# Fitting a Nanobody to the Helices and N-Terminal Loop of a UPF0352 Protein

A phenylalanine lay among the leucine and valine side chains of a helix in the target, UPF0352 protein SAMN02745724_03613 from Alteromonadales. The site around it took in another helical face and the N-terminal loop. None of the nanobodies described here was made or assayed, and all structures and outcomes were computed.

Target sequence: MPILSKYTNKEVETIIDELIGVLSKHKAPVDLSLMCLGNAITHIVKEHVPEPQRAELTKNFANVLTQSVK

Starting nanobody: QVQLQESGGGLEQPGGSLRLSCATSGVTSFILEIGWYRQAPGKQRELVATFVSYYEIEYADFVEGRFTISRDNAKNTVYLQMNGLRPEDTAVYYCHADLFDFRRRTSDDYWGQGTQVTVSS

Modelled complex:
């Protein structure tokens, strides 16, 4: 069997658009947007990721983000 | 460029052990899945063991506790420790990654070249 992506493009796009839509609704400038998104990421990682895996996950996420905004 | 390079395959006796390595490079996308698949002659490629996230692991039923997947992030390497080898484990073993590109909002599959594991009868 070929491997299927874990998530459909449609469901990912829907969630992304809703997240961005919330920030747009509040007219959040860049600094407020990053404060809120950073806190949300922190919350999700602390709530769902076992502590020994948090540093590696967040390092990878930060690296990918850095490369993606270039 | 994303590159996945397997090593560690070879010839082994039943009950023996091998450790496969998958060295990764050029990964600038978010990892949704990274792990090991195998393909025996005349059979379809099948999952062996994979990280479906940084803390969740999935093993195929046939593994029956004999194989362990692990990773060393300092070396950008994923391992498959294979113990209790059986002739049925004879196959080409492939490293696979499902990577999500933040810029394009798409995921793509990447495969290594494979490493042969042969278990004599």
């Amino acid at each position: 069997m070929p491997i299927l992506s874990k998530y459909t493009n449609k469901e990912v796009e829907t969630i992304i658009d809703e997240l961005i839509g919330v920030l747009s609704k509040h007219k959040a400038p860049v600094d407020l947007s990053l404060m809120c998104l950073g806190n949300a990421i922190t919350h999700i990682v602390k709530e769902h990721v076992p502590e020994p895996q948090r540093a590696e996950l967040t390092k990878n996420f930060a690296n990918v983000l850095t490369q993606s905004v270039k | 460029q994303v590159q996945l390079q397997e090593s560690g395959g070879g010839l082994e006796q039943p009950g023996g052990s091998l450790r496969l390595s998958c060295a990764t490079s050029g990964v600038t996308s978010f990892i949704l899945e990274i792990g090991w698949y195998r393909q025996a002659p005349g059979k379809q490629r099948e999952l062996v063991a994979t990280f479906v996230s940084y803390y969740e692991i999935e093993y195929a039923d046939f593994v029956e506790g004999r194989f362990t997947i692990s990773r060393d992030n300092a070396k950008n390497t994923v391992y498959l420790q294979m113990n209790g080898l059986r002739p049925e484990d004879t196959a080409v073993y492939y490293c696979h990654a499902d990577l999500f590109d933040f810029r394009r909002r798409t995921s793509d599959d990447y495969w290594g070249q494979g490493t042969q594991v042969t278990v004599s009868s």

Numbering is sequential along each chain, with no antibody scheme, and residues belong to the binder unless identified as the target's. Each variant was built on the best design so far, called the parent sequence.

## The CDR loops against the helices

The first variant combined Y54->N and Y55->L in CDR2. Y54 had rested on target E56, L57 and N60, and Y55 on target V49, P50 and Q53. The pair was predicted to hurt binding greatly. No reliable pose emerged, perhaps because the smaller side chains could not cover the same surface.

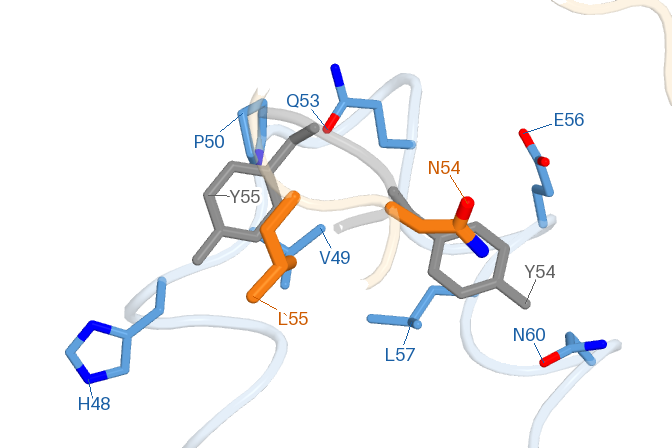
Y54->N and Y55->L near target P50, Q53 and L57, with old side chains gray, new ones orange and target residues blue. Throughout, dashed lines are the polar contacts of just the one model drawn; some don't hold up in repeat predictions, and the text doesn't count them.

H96->F, R103->T and R105->I altered CDR3. H96 had touched target I3, R103 had hydrogen-bonded to the backbone of target Q67 and S68, and R105 had formed salt bridges with target E13 and D17. Predicted binding was far looser. The pose was uncertain, and losing the arginines' polar contacts was a plausible cause.

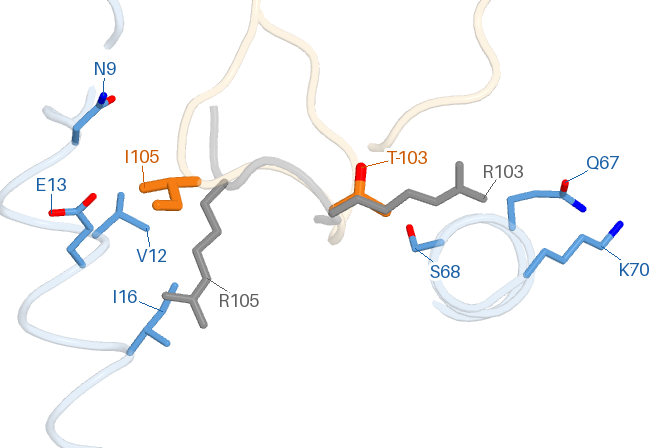
R103->T and R105->I near target E13, I16, Q67 and S68.

Next came S29->L, I31->P, Y55->H and T106->I. S29 and T106 had grazed target V64 and N9 respectively, I31 had no steady partner, and Y55 had covered target P50. Binding was expected to be much weaker. No dependable complex formed, possibly because proline distorted CDR1 or histidine replaced tyrosine poorly.

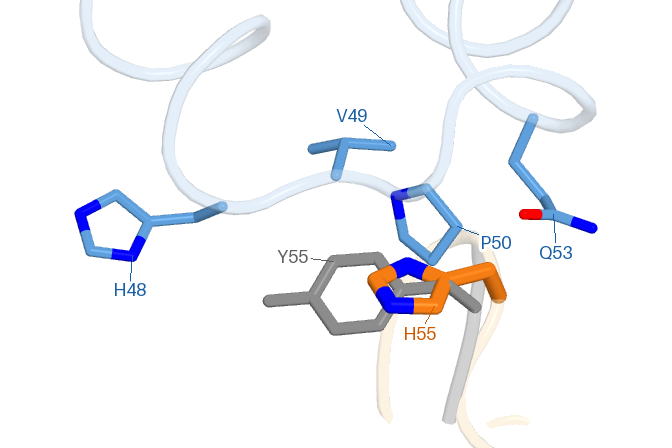
Y55->H laid onto the parent's pose, near target V49, P50 and Q53.

F30->W and F100->Y changed rings that had lain against target L57 and F61, and target V12, respectively. In the prediction, they helped binding greatly. W30 also reached target V64, Y100 kept its partner, and L32 and D98 gained contacts with target Y7 and S5. The larger indole may have covered the hydrophobic patch better, although neither mutation was tried alone. Both entered the parent sequence.

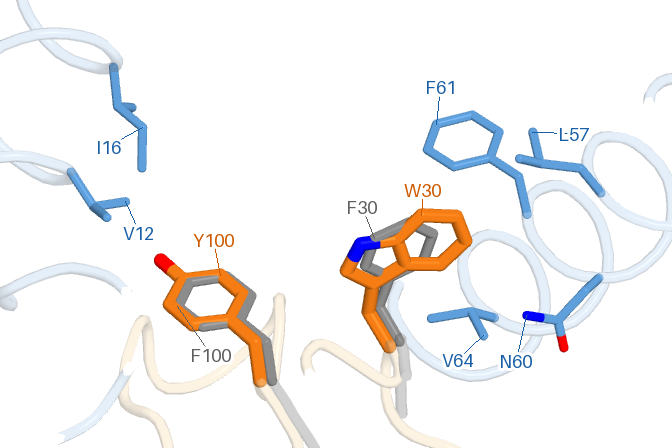
F30->W and F100->Y near target V12, L57, F61 and V64.

## The acidic helix face and the patch around target P50

T28->Y, Y55->A, R105->H and D109->F followed. T28 had touched target Q67, and D109 had brushed target M1 and I3. Y55 had hydrogen-bonded to the target H48 backbone, while R105 had paired with target E13 and D17. The modelled binder was far looser than its parent and could not be placed reliably. Alanine lacks a ring and histidine is mostly uncharged, so two anchors may have been lost.

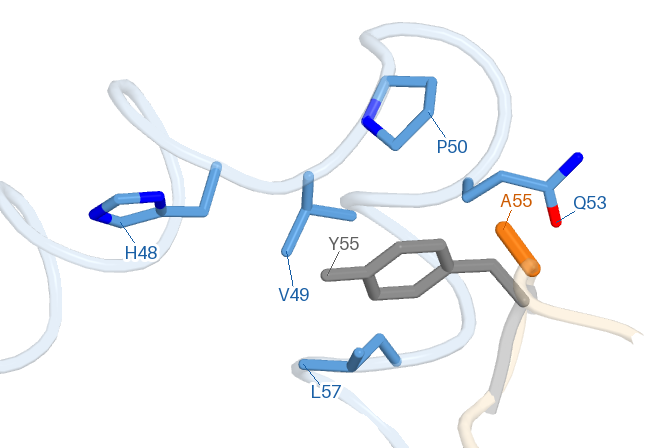
Y55->A laid onto the parent's pose, near target H48, V49 and P50.

W30->Y, Y54->H and R105->M replaced two rings touching target L57 and the arginine facing the acidic helix. Much weaker binding was predicted. Y30 kept only target F61, H54 touched target L57 and N60, and M105 retained target I16 without salt bridges. Reduced packing and lost charge pairing probably both contributed.

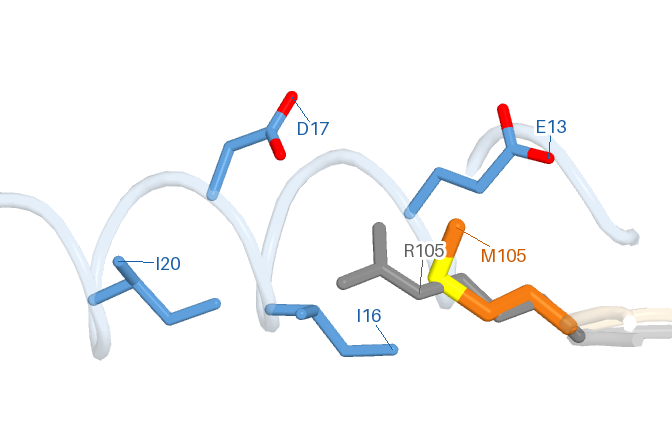
R105->M near target E13, I16 and D17.

Y54->F, Y55->R and R105->H changed residues that had contacted target L57, P50 and D17 respectively. Together they hurt computed binding severely. No trustworthy pose was available to explain this, though positions 55 and 105 had both featured in earlier losses.

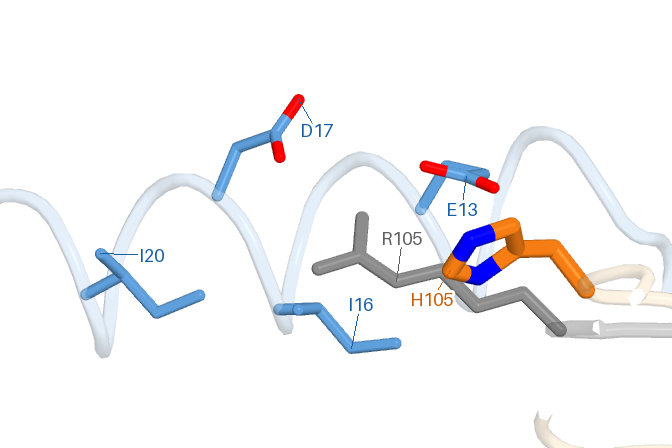
R105->H laid onto the parent's pose, near target E13, I16 and D17.

Another variant carried S29->A, S53->L, H96->Y and R105->I. The serines had skimmed target V64 and K6, H96 had touched target I3, and R105 had bridged to target E13 and D17. It was predicted to bind far more loosely. L53 reached target L57 and I105 met target V12 and I16, but the salt bridges vanished, as did the V52 backbone bond to target K6. Added hydrophobic contact apparently could not repay these losses.

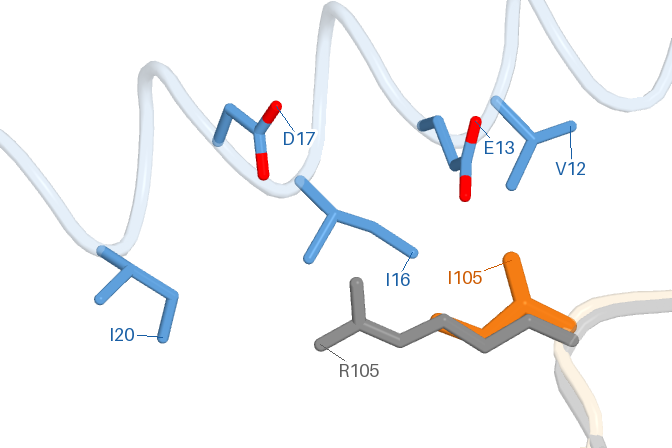
R105->I near target V12, E13, I16 and D17.

## The edges of the interface and its aromatic contacts

S29->W and S107->L replaced one serine grazing target V64 and another hydrogen-bonded to target S5. Binding was expected to weaken. L107 lay along target S5, Y7 and T8 and made a backbone hydrogen bond to target N9. However, W29 gained nothing and W30 lost target V64, which may have outweighed those additions.

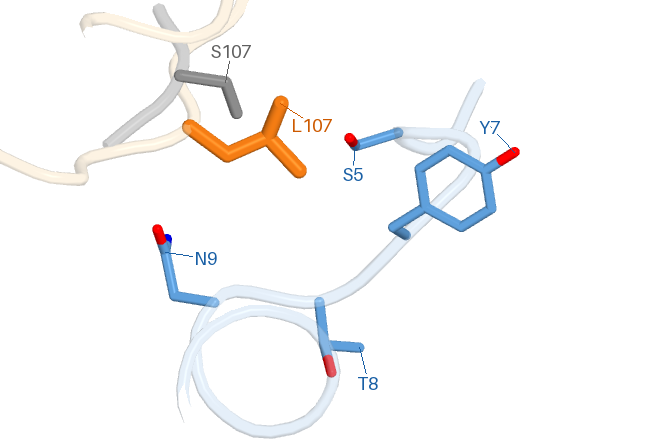
S107->L near target S5, Y7, T8 and N9.

Y55->D and R103->K altered residues bonded to the target backbone, the former at H48 and the latter at Q67 and S68. They hurt predicted binding. D55 scarcely reached target P50 and Q53, and K103 switched to the backbone of target K70. Aspartate was probably too short and polar to substitute for the ring.

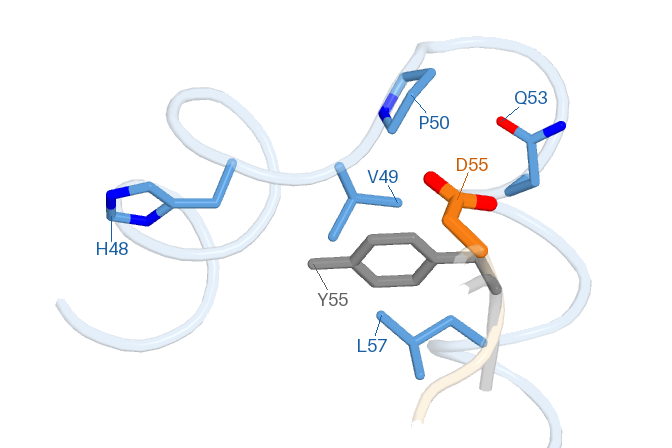
Y55->D near target H48, V49, P50 and Q53.

S53->Y and Y100->K changed a light contact with target K6 and a ring lying on target V12. The prediction was a far looser binder, with no settled pose. A charge beside valine, or crowding at position 53, could have been responsible.

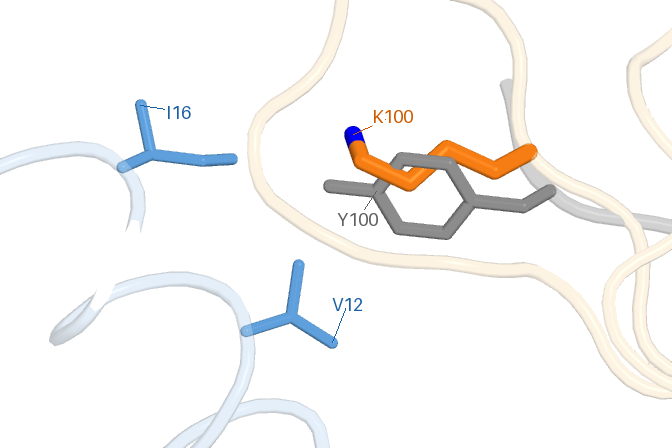
Y100->K near target V12 and I16.

T28->L, L32->Q, Y54->F and H96->W replaced residues touching, in order, target Q67, Y7, L57 and I3. Binding was computed to be much weaker. The complex was too uncertain to show which mutation mattered.

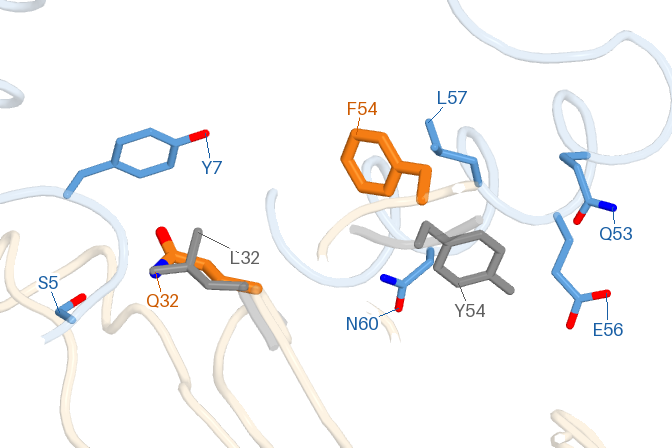
Y54->F and L32->Q laid onto the parent's pose, near target Y7, E56 and L57.

S29->D, V52->I, S53->V and Y54->L came next. S29 had brushed target V64, V52 and S53 had met target K6, and Y54 had covered target E56 and L57. The set greatly hurt modelled binding. No reliable pose remained, perhaps because three adjacent mutations reshaped CDR2.

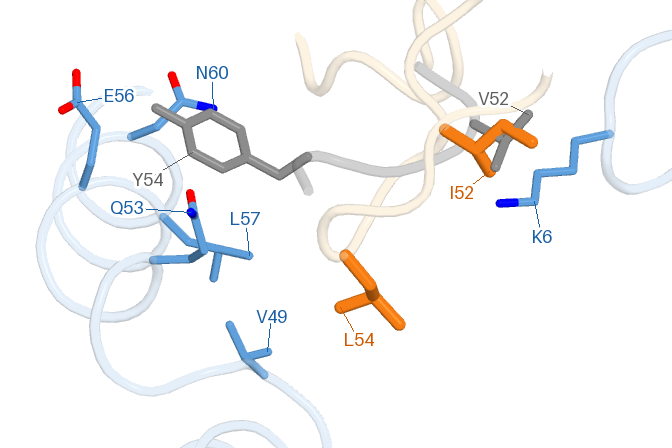
Y54->L and V52->I laid onto the parent's pose, near target K6, E56 and L57.

Y100->F and R103->K modified the ring on target V12 and the arginine at target Q67 and S68. Predicted binding was far looser, and the pose was unresolved. Phenylalanine had occupied position 100 at the start, so suspicion fell on lysine, which offers fewer hydrogen bonds than arginine, but its effect was not isolated.

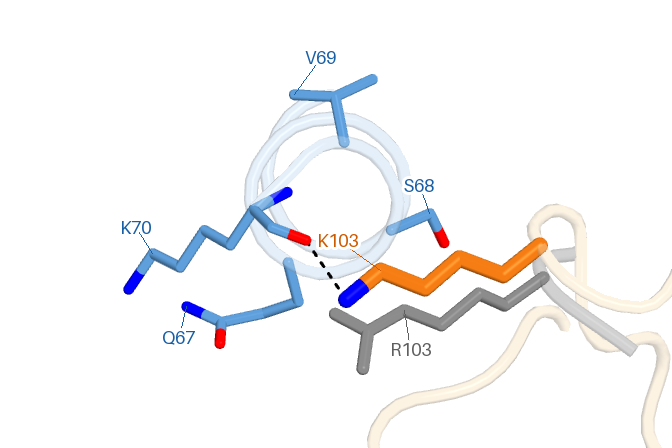
R103->K near target Q67, S68 and K70.

S53->A, F102->L and D109->Q were then combined. F102 had sat against target F61, V64 and S68, while the others had skimmed the target's N-terminal loop. Weaker binding was expected. Q109 bonded to the backbone of target I3 and L4, but L102 missed target F61, suggesting that the ring's reach mattered. V52 and H96 also lost contacts.

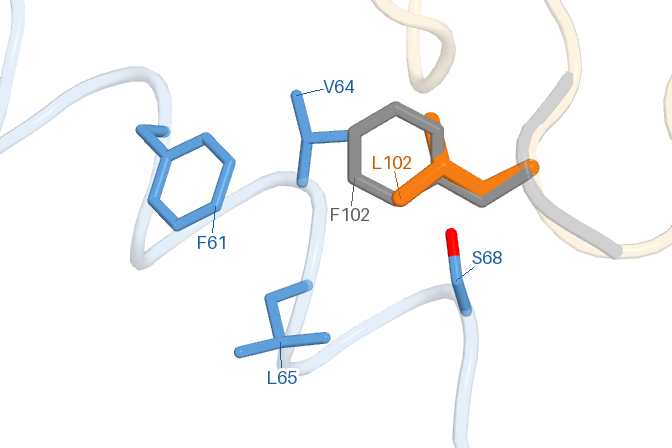
F102->L near target F61, V64 and S68.

## The target's N-terminal loop

S53->N, Y100->F, T106->R and S107->L were introduced together. S53 and T106 had grazed target K6 and N9, Y100 had touched target V12, and S107 had bonded to target S5. The combination helped predicted binding. N53 hydrogen-bonded to target K6, F100 added target I16, and L107 lay along target Y7, T8 and N9, with a backbone bond to the last. R106 stayed marginal, and R105 lost its bridge to target E13. Because Y100->F and S107->L had each appeared in a losing variant, their value probably depended on the accompanying mutations. All four entered the parent sequence.

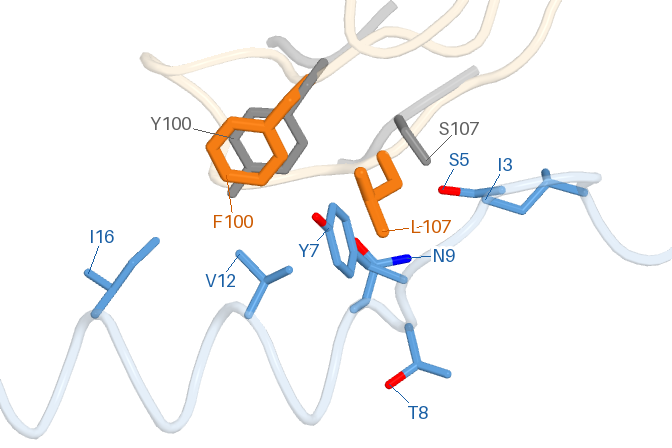
S107->L and Y100->F near target Y7, N9, V12 and I16.

S29->W and E33->L replaced a serine brushing target V64 and a glutamate without a steady partner. The binder was predicted to be looser than its new parent. L33 met target K6, but W30, Y55 and L107 lost target V64, L57 and T8 respectively, apparently an unfavorable exchange.

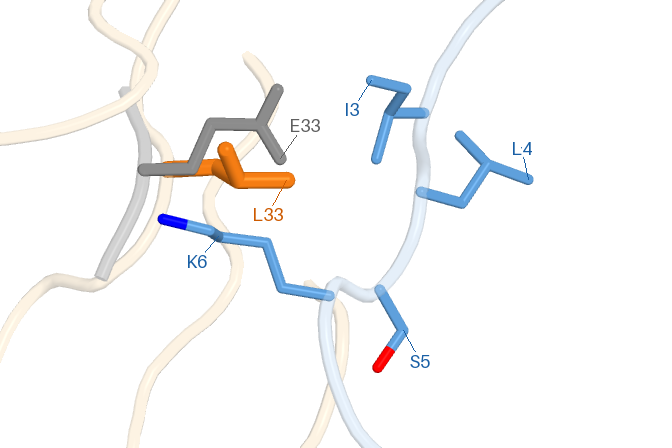
E33->L near target I3, L4, S5 and K6.

S29->W and E33->L were tried again with D109->R. In the parent sequence, D109 had touched target I3 and L4 and bonded to the latter's backbone. Binding was expected to be tighter. L33 now spanned target I3 through K6, and R109 rested on target S5. Comparison with the preceding variant singled out D109->R as the difference in this background, perhaps because it let the target loop settle against L33. All three mutations were carried forward.

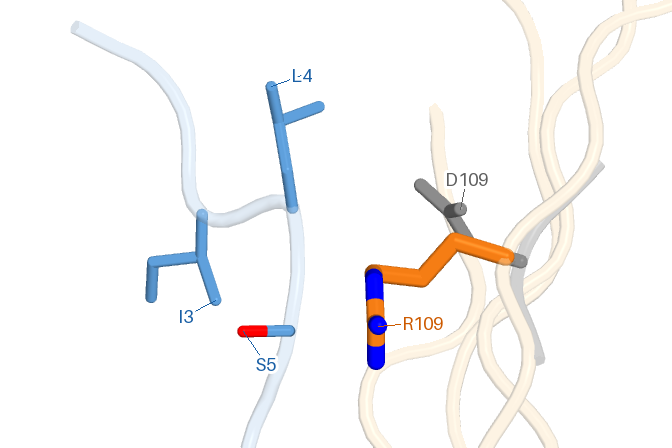
D109->R near target I3, L4 and S5.

T28->R, L32->I, L33->V and R105->N followed. T28 had touched target Q67 and S68, the leucines had covered target I3 through Y7, and R105 had engaged target I16 and D17. These mutations hurt computed binding greatly. No dependable pose emerged, with the lost charge and a poorer fit of β-branched side chains both possible causes.

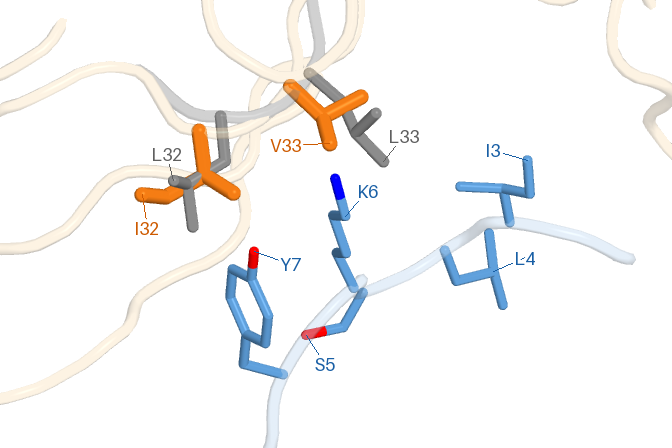
L32->I and L33->V near target I3 through Y7.

## The interface as a whole

The best design was the variant that added S29->W, E33->L and D109->R. It also carried F30->W, S53->N, T106->R and S107->L, with position 100 back at phenylalanine. Its interface was modelled with confidence, and its predicted binding was far better than that of the starting nanobody.

Final sequence: QVQLQESGGGLEQPGGSLRLSCATSGVTWWILLIGWYRQAPGKQRELVATFVNYYEIEYADFVEGRFTISRDNAKNTVYLQMNGLRPEDTAVYYCHADLFDFRRRRLDRYWGQGTQVTVSS

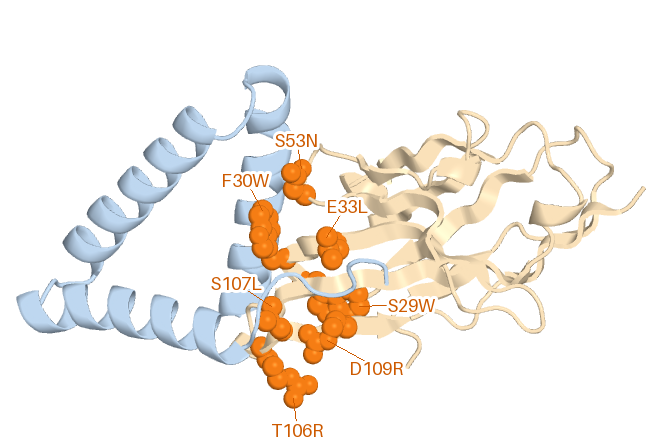
The final complex, with the target pale blue, the binder pale orange and side chains that differ from the start as orange spheres.

The predictions favored aromatic side chains against the target's helices: tryptophan at 30 and phenylalanine at 102 around target F61, phenylalanine at 100 on target V12 and I16, and tyrosines at 54 and 55 over target L57 and P50. Along the target's N-terminal loop they favored leucines at 32, 33 and 107, with L33 accepted only alongside R109. The preferred polar anchors were R105, paired with target D17, and R103, bonded to the target Q67 backbone.

Every variant that replaced Y54, Y55, H96, R103 or R105 was predicted to bind less well, although each carried other mutations too. With that caution, the predictions argued against shrinking the aromatic contacts, placing a charge at position 100, or trading either anchoring arginine for another side chain.